The target was a thioredoxin-like fold domain-containing protein from an Anaerolineaceae bacterium: MDTLTVYIADDCWSCAETQRILEDVVPQFPNLLLNLVNTAEQPLPENVFAVPTYLLNGKIISLGNPTREALEKRLASIAAK

The starting binder was a 125-residue nanobody: DVQLVESGGGSVQAGGSLRLSCAASGKIYDSYLMGWFRQAPGKEREGVAAGLRSGTIRYYADSVKGRFTVSLDNAENTVYLQMNSLKPEDTALYYCAAVDILGPVDDGGDTWDYWGQGTQVTVSS

Predicted structure:
Amino acid sequence: MDTLTVYIADDCWSCAETQRILEDVVPQFPNLLLNLVNTAEQPLPENVFAVPTYLLNGKIISLGNPTREALEKRLASIAAK
Amino acid sequence: DVQLVESGGGSVQAGGSLRLSCAASGKIYDSYLMGWFRQAPGKEREGVAAGLRSGTIRYYADSVKGRFTVSLDNAENTVYLQMNSLKPEDTALYYCAAVDILGPVDDGGDTWDYWGQGTQVTVSS
């Protein structure tokens, strides 16, 4: 099972768009675990220093918001396994 | 494989400038995110700046905005950090790091794929 972890914060202007992107994209991948983490609840992990940041299985795949198409393509390539 | 080697560190008085280099050996694609980190003694390592190798700058820490600039030289396969208006608070060991944001993710690997050994920057008042 693959895990998409996305870090956001309350004072993050672009993180409203983050939530819209996830709402549009993640339902297309029913075997994907989404872990949406607000830094008010958990601090950023070591070597992650910005929000929004997208990690797939612990590896950075985006600093800042990707396009919906880019995220869909990235997730489709791993979901097919 | 990729190896990263930082250079350009040294001692400078406050208000001075230094340019750090991160020379990469091996294949670095446009999908690589390149980052600069720093760690002062007794402090946690912090991100300083990051950008895609293709040229898109993704991050500067608030403490360095307007003073530090990331740039790339594709012919030399090198990423630079130009540091102007240096302050004693900028004293740290500076690391270059790289990750292929389109690379494999199914092995539970590290957040960043490659790290340099670091180059020391010392800013005296």

Numbering runs sequentially along each chain, not by an antibody scheme. No experiments stand behind these structures or binding outcomes; all are predictions.

The site on the target comprised a loop from Glu46 to Ala50, two strands spanning Leu55 to Leu63 joined by an Asn57–Gly58 turn, and Arg74 on a helix. The nanobody's CDR3 covered the strands and turn and reached target Arg74, while CDR1 and CDR2 between them met target Phe49, Ala50 and Leu63. Salt bridges joined binder Arg45 to target Glu46 and binder Asp113 to target Lys59. Each round mutated the template, meaning the best binder so far.

## Round 1: position 33

In CDR1, p.Leu33Phe appeared detrimental to predicted binding. The leucine had packed against target Leu63, and the ring reached Ser62 as well. Binder Tyr59 also gained contacts with target Leu63, but binder Trp112 came off target Phe49, a loss that may have outweighed the gains. The starting design remained the template.

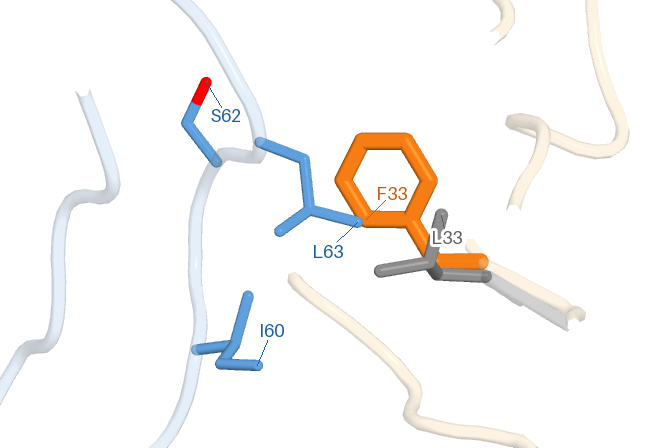
The p.Leu33Phe mutation, with the old side chain gray, the new one orange, and target Ile60, Ser62 and Leu63 blue. These views use one predicted model apiece and draw its polar contacts as dashes; the description keeps to bonds found in a majority of the models.

## Round 2: position 102

With p.Leu102Gly in CDR3, computed binding deteriorated, so the leucine stayed. Both residues only grazed target Arg74, and the contacts did not explain the result. Glycine may have made the loop too flexible.

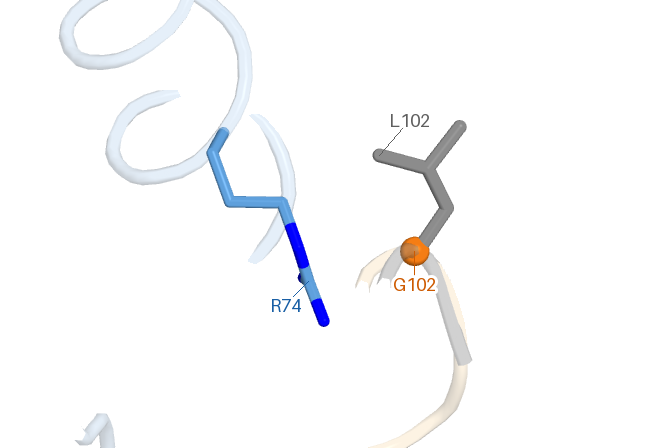
The p.Leu102Gly mutation beside target Arg74.

## Round 3: positions 101 and 109

In this binder, the CDR3 pair p.Ile101Met and p.Gly109Asn boosted predicted binding. Met101 kept the packing on target Ile60 and Ile61 and the backbone hydrogen bond to Arg74, and extended to Ser62. Where glycine had hardly touched the target's turn, Asn109 made two hydrogen bonds to the backbone of Asn57 and leaned on Lys59. Binder Asp106 also bonded to target Asn57. Securing the turn plausibly helped, though neither mutation was tested alone. Both entered the template.

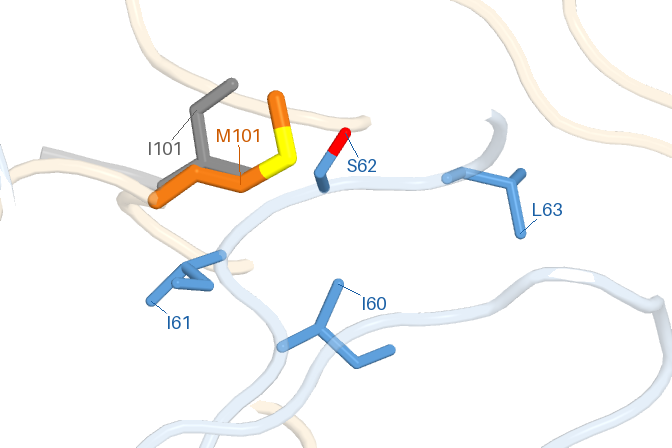
The p.Ile101Met mutation against target Ile60, Ile61, Ser62 and Leu63.

## Round 4: positions 110 and 111

Introducing p.Asp110Pro and p.Thr111Tyr into CDR3 sharply lowered modelled binding. Binder Thr111 had sat against target Asn47 and Ile60, hydrogen bonding to the Gly58 backbone. Tyrosine, probably too large for that space, lay against target Glu46 instead. Pro110 gained a backbone bond to target Asn47, but framework Phe37 and Arg45 lost their hold on that residue. The pair was discarded.

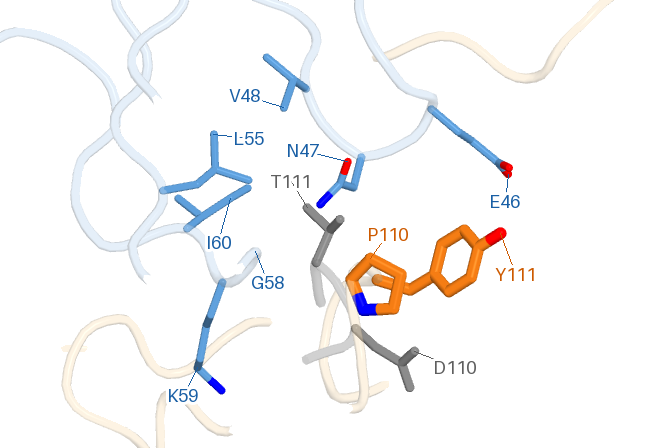
The p.Thr111Tyr and p.Asp110Pro mutations near target Glu46, Asn47, Gly58 and Ile60.

## Round 5: positions 59, 106 and 109

For this binder, p.Tyr59Asp, p.Asp106Glu and p.Asn109Thr were predicted to hinder binding severely. In CDR2, Asp59 touched target Ala50 and Leu63 but gave up the tyrosine's packing and hydrogen bond with Phe49. In CDR3, Glu106 and Thr109 made none of their predecessors' bonds to target Asn57. Either loss could have mattered, and none of the three was kept.

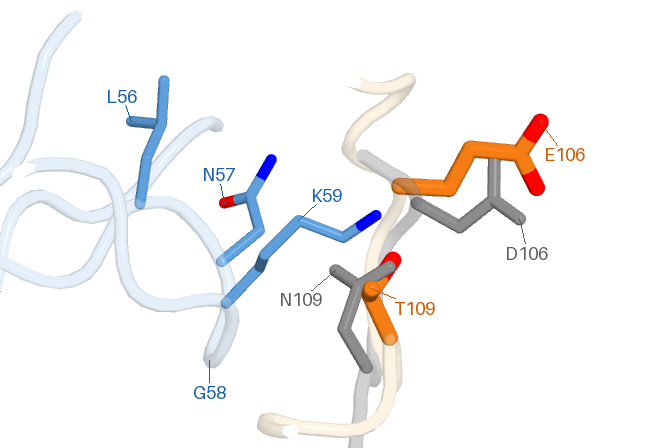
The p.Asn109Thr and p.Asp106Glu mutations at target Asn57, Gly58 and Lys59.

## Round 6: positions 33, 59 and 108

The mutant carrying p.Leu33Tyr, p.Tyr59Thr and p.Gly108Glu was expected to bind more avidly than the template, and replaced it. Tyr33 lay across target Ile60, Ser62 and Leu63 and hydrogen bonded to the Leu63 backbone. Thr59 packed against target Phe49 and Leu63, while Glu108 in CDR3 merely brushed target Asn57. Some packing was lost, including that of binder Met101 on target Ile60 and Ser62. The hydroxyl might explain why tyrosine fared differently from phenylalanine, but the template and accompanying mutations differed too.

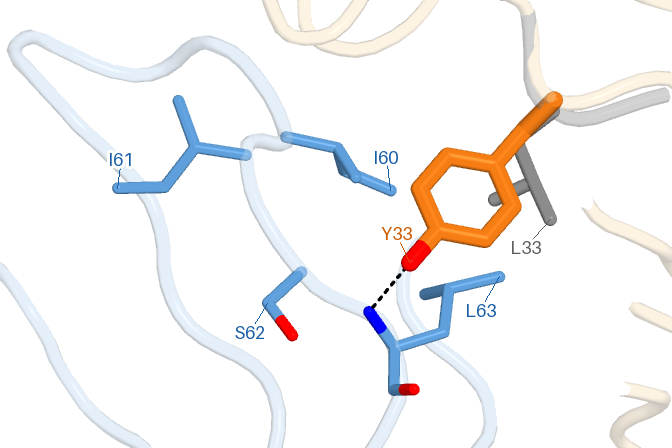
The p.Leu33Tyr mutation over target Ile60, Ser62 and Leu63.

## Round 7: positions 33 and 103

Together, p.Tyr33Trp and p.Gly103Asn appeared highly detrimental to predicted binding and were dropped. The mutant could not be placed reliably, leaving no new contacts to read. Tryptophan may have crowded the target strand, or asparagine may have distorted CDR3 where the glycine backbone had bonded to target Arg74.

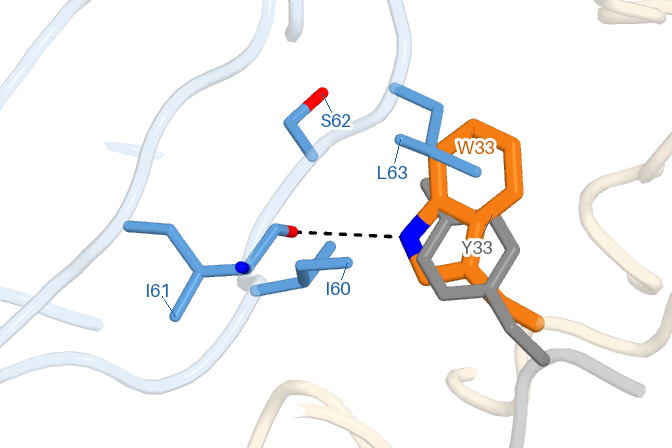
The p.Tyr33Trp mutation with target Ile60, Ile61, Ser62 and Leu63.

## Round 8: positions 33 and 107

With p.Tyr33Trp and p.Asp107Glu, computed binding deteriorated steeply against the template, which stood. Again no trustworthy complex emerged. Asp107 in CDR3 had scarcely touched target Asn57, so suspicion fell on the tryptophan common to both rounds, although it was never tested alone.

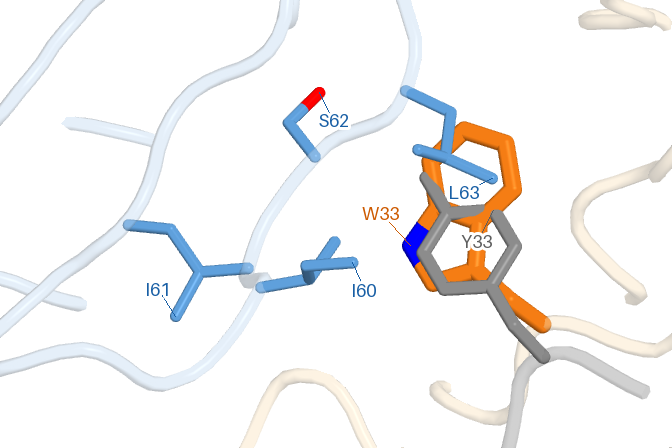
The p.Tyr33Trp mutation beside the target strand from Ile60 to Leu63.

## Round 9: positions 33, 102 and 109

In this binder, p.Tyr33Leu, p.Leu102Gly and p.Asn109Asp greatly reduced predicted binding and were set aside. Leu33 lost target Ser62 and the bond to the Leu63 backbone, while Gly102 remained peripheral. Asp109 kept the backbone-to-backbone bond with target Asn57 but lost the second bond, presumably because a carboxylate cannot donate to a carbonyl as an amide can.

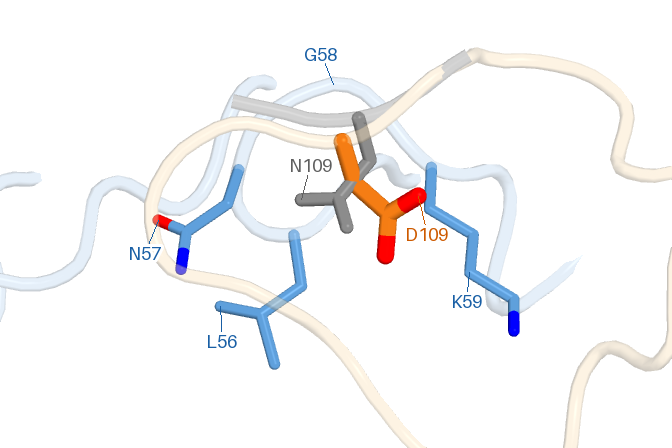
The p.Asn109Asp mutation at target Asn57, Gly58 and Lys59.

## Round 10: position 111

Introducing p.Thr111Asp alone drastically lowered modelled binding. In this template the threonine packed against target Asn47 and Ile60 and bonded to the backbones of Gly58 and Ile60. Aspartate did none of this, and binder Arg45 lost its salt bridge to target Glu46. This snug position seemed to tolerate charge poorly, and threonine was retained.

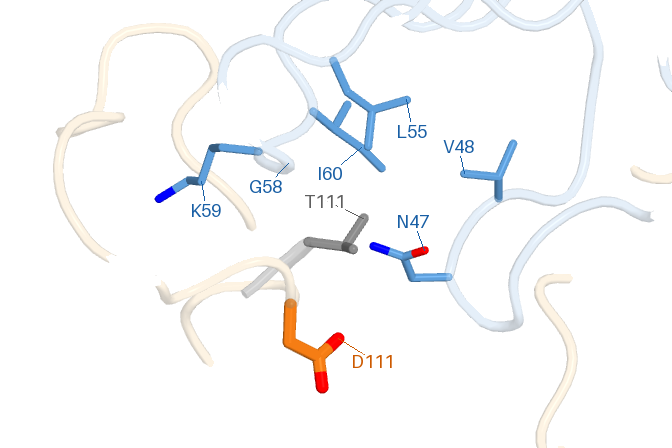
The p.Thr111Asp mutation among target Asn47, Gly58, Lys59 and Ile60.

## Round 11: positions 109, 110 and 111

For this binder, p.Asn109Leu, p.Asp110Ser and p.Thr111Trp strongly hindered computed binding. Leu109 and Trp111 forfeited the hydrogen bonds to target Asn57, Gly58 and Ile60, and Ser110 stayed marginal. Binder Val99 also came away from target Lys59 and Ile60. Hydrophobic bulk was apparently no substitute for small polar groups here, and the template was unchanged.

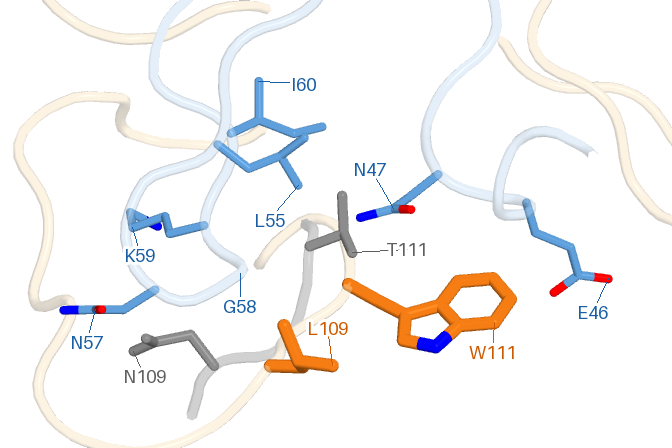
The p.Thr111Trp and p.Asn109Leu mutations near target Asn47, Asn57, Gly58 and Ile60.

## Round 12: position 110

The p.Asp110Asn mutant was expected to bind far less avidly than the template and was not kept. The aspartate had only skimmed target Gly58 and Lys59. Asparagine gained a backbone bond to target Asn47, but binder Asp100 and Pro104 lost theirs to target Lys59. The direct contacts hardly accounted for so large an effect; perhaps the negative charge had shaped CDR3 or attracted the lysine from a distance.

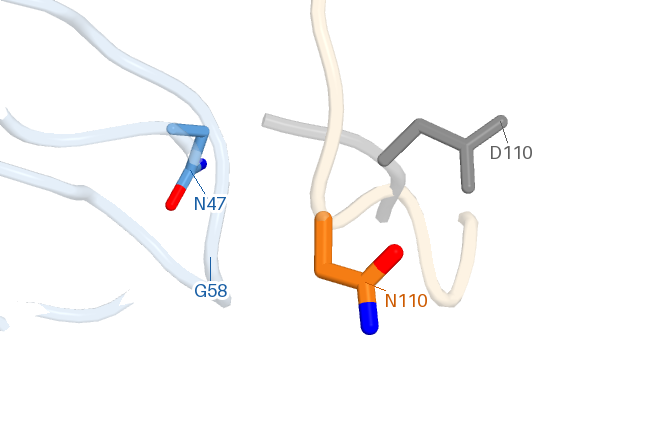
The p.Asp110Asn mutation with target Asn47 and Gly58.

## Round 13: positions 33 and 50

The combination of p.Tyr33Val and p.Ala50Tyr appeared very detrimental to predicted binding. In CDR2, Tyr50 packed against target Phe49, Ala50 and Leu63, where the binder's alanine had made little contact. Val33, however, retained only its packing on target Leu63. The new ring seemingly could not compensate for the one removed, and both mutations were dropped.

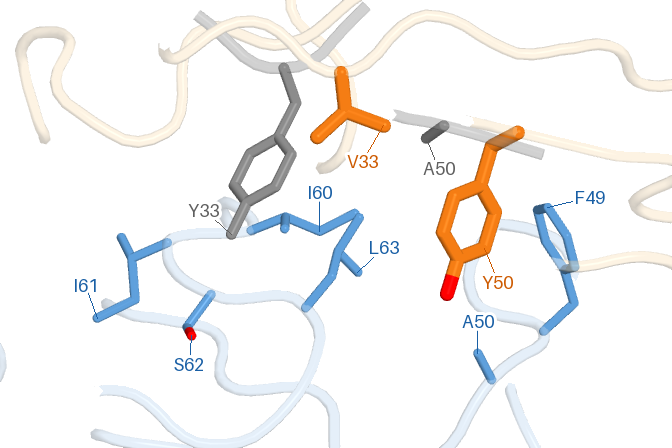
The p.Tyr33Val and p.Ala50Tyr mutations facing target Phe49, Ala50, Ile60 and Leu63.

## Round 14: positions 33 and 108

With p.Tyr33Asn and p.Glu108Asp, modelled binding fell far below that of the template, which stayed in place. The complex was too uncertain to interpret. Since binder Glu108 had contributed little contact, removing the tyrosine from the target strand was the likelier cause.

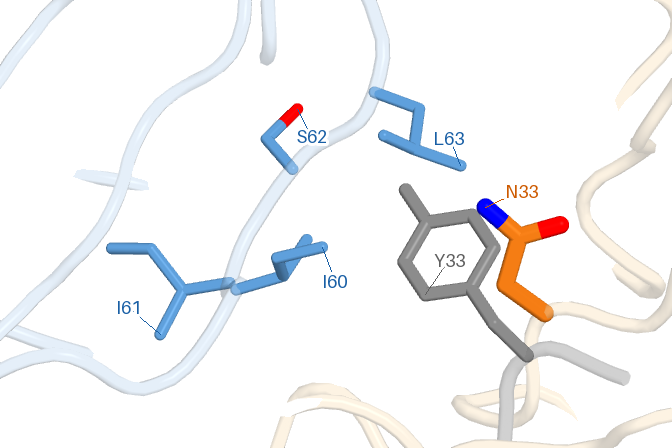
The p.Tyr33Asn mutation with target Ile60, Ser62 and Leu63.

## Round 15: position 113

In this binder, p.Asp113Glu in CDR3 markedly reduced predicted binding. The salt bridge to target Lys59 survived, yet binder Tyr33, Phe37 and Val99 lost their packing on target Ile60, Asn47 and Lys59, respectively. Accommodating one extra methylene may have shifted the nanobody on the site. Aspartate was retained.

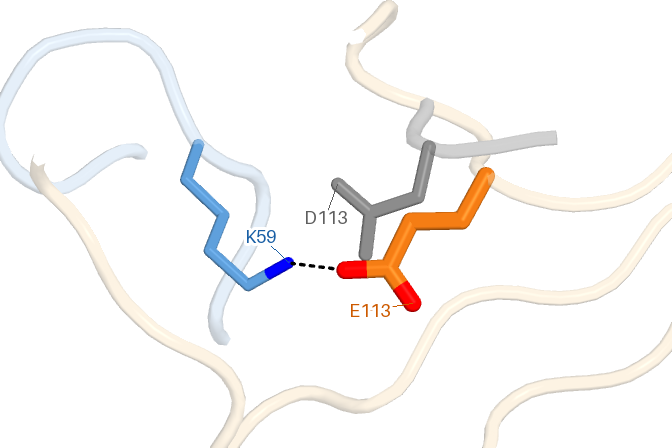
The p.Asp113Glu mutation opposite target Lys59.

## Round 16: positions 99, 109 and 111

Introducing p.Val99Ala, p.Asn109Asp and p.Thr111Gly into CDR3 greatly lowered computed binding and gave no dependable placement. In the template, which was kept, these residues packed against target Asn47, Lys59 and Ile60 and bonded to the turn. Trimming two side chains and removing the third's hydrogen bond donor probably took away too much support.

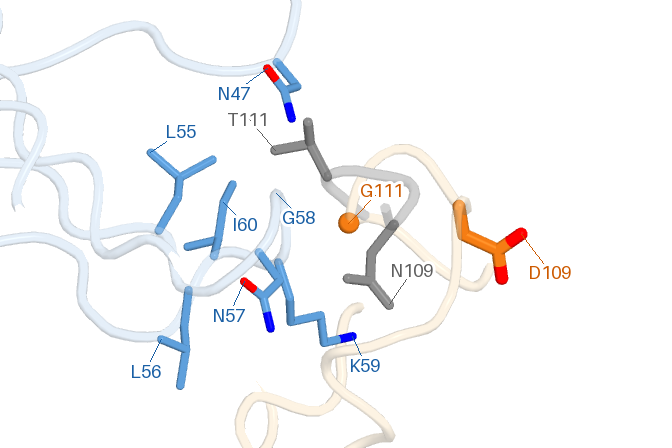
The p.Thr111Gly and p.Asn109Asp mutations near target Asn47, Asn57, Gly58 and Ile60.

## Round 17: position 57

For this binder, p.Ile57Glu in CDR2 helped predicted binding and joined the template. The isoleucine had only grazed target Leu63, and glutamate made no persistent contact, so the interface offered no explanation. A charged side chain may simply have suited an exposed position better.

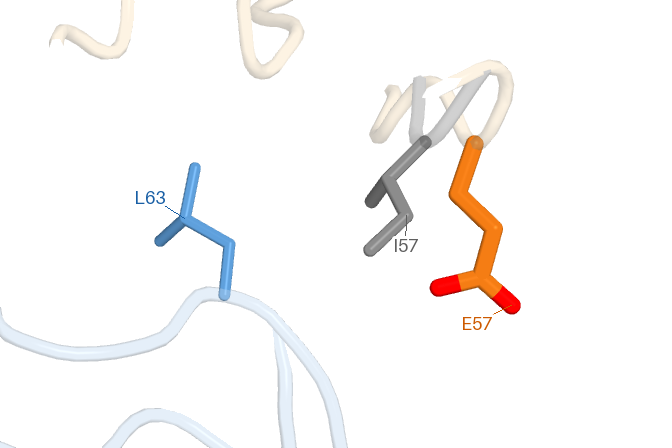
The p.Ile57Glu mutation near target Leu63.

## Round 18: positions 104 and 105

The CDR3 mutant carrying p.Pro104Ala and p.Val105Phe was expected to bind much less avidly than the template and was discarded. Ala104, like the proline, hardly met target Lys59. Phe105 kept the valine's contacts with target Leu56 and Asn57 and added Lys59, Arg74 and Ile78, but binder Asp106 and Asn109 lost their hydrogen bonds to target Asn57. The larger ring, or the loss of proline's rigidity, may have pulled the loop off the turn.

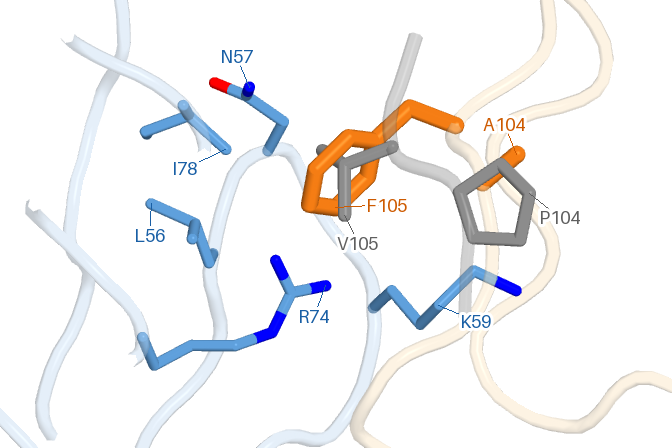
The p.Val105Phe and p.Pro104Ala mutations with target Leu56, Asn57, Lys59, Arg74 and Ile78.

## The design and its target

The best design came from round 17 and was predicted to bind far better than the start. It carried p.Leu33Tyr, p.Ile57Glu, p.Tyr59Thr, p.Ile101Met, p.Gly108Glu and p.Gly109Asn.

Its sequence was: DVQLVESGGGSVQAGGSLRLSCAASGKIYDSYYMGWFRQAPGKEREGVAAGLRSGTERTYADSVKGRFTVSLDNAENTVYLQMNSLKPEDTALYYCAAVDMLGPVDDENDTWDYWGQGTQVTVSS

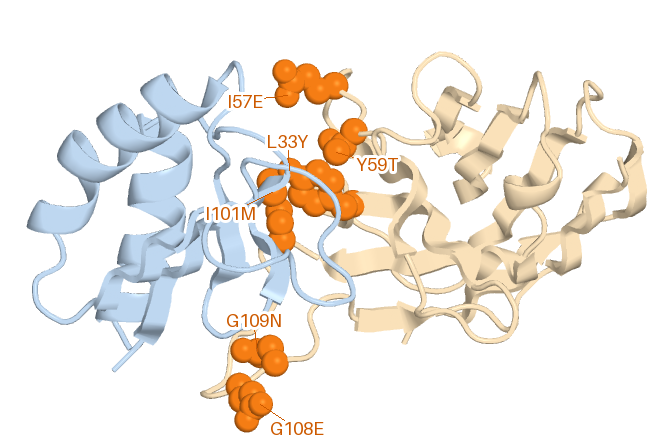
The whole final complex, with the target pale blue, the binder pale orange and side chains that differ from the start as orange spheres.

The predictions favored a binder that hydrogen bonded to the target's exposed backbone while packing on the neighboring side chains. In CDR3 that meant small, neutral polar residues: Asn109 for target Asn57, and Thr111 for target Gly58 and Ile60. In CDR1 it meant Tyr33, with a ring to cover the strand and a hydroxyl suited to the backbone of target Leu63, although both it and Asn109 arrived alongside other mutations. Aspartate was preferred at binder position 110, apparently for its charge, and at 113, apparently for its short reach to target Lys59.

Around this core, binder Val99, Met101 and Val105 supplied moderate hydrophobic packing on the strands, and Thr59 met target Phe49. Binder Phe37, Arg45, Trp112 and Trp115 held the target's Glu46–Phe49 stretch. At the binder's margins, the predictions favored glutamate over isoleucine at 57 and leucine over glycine at 102. They disfavored designs that put bulk or charge at 111, replaced Tyr33 or Asn109, or gained packing at the cost of hydrogen bonds to the target's turn.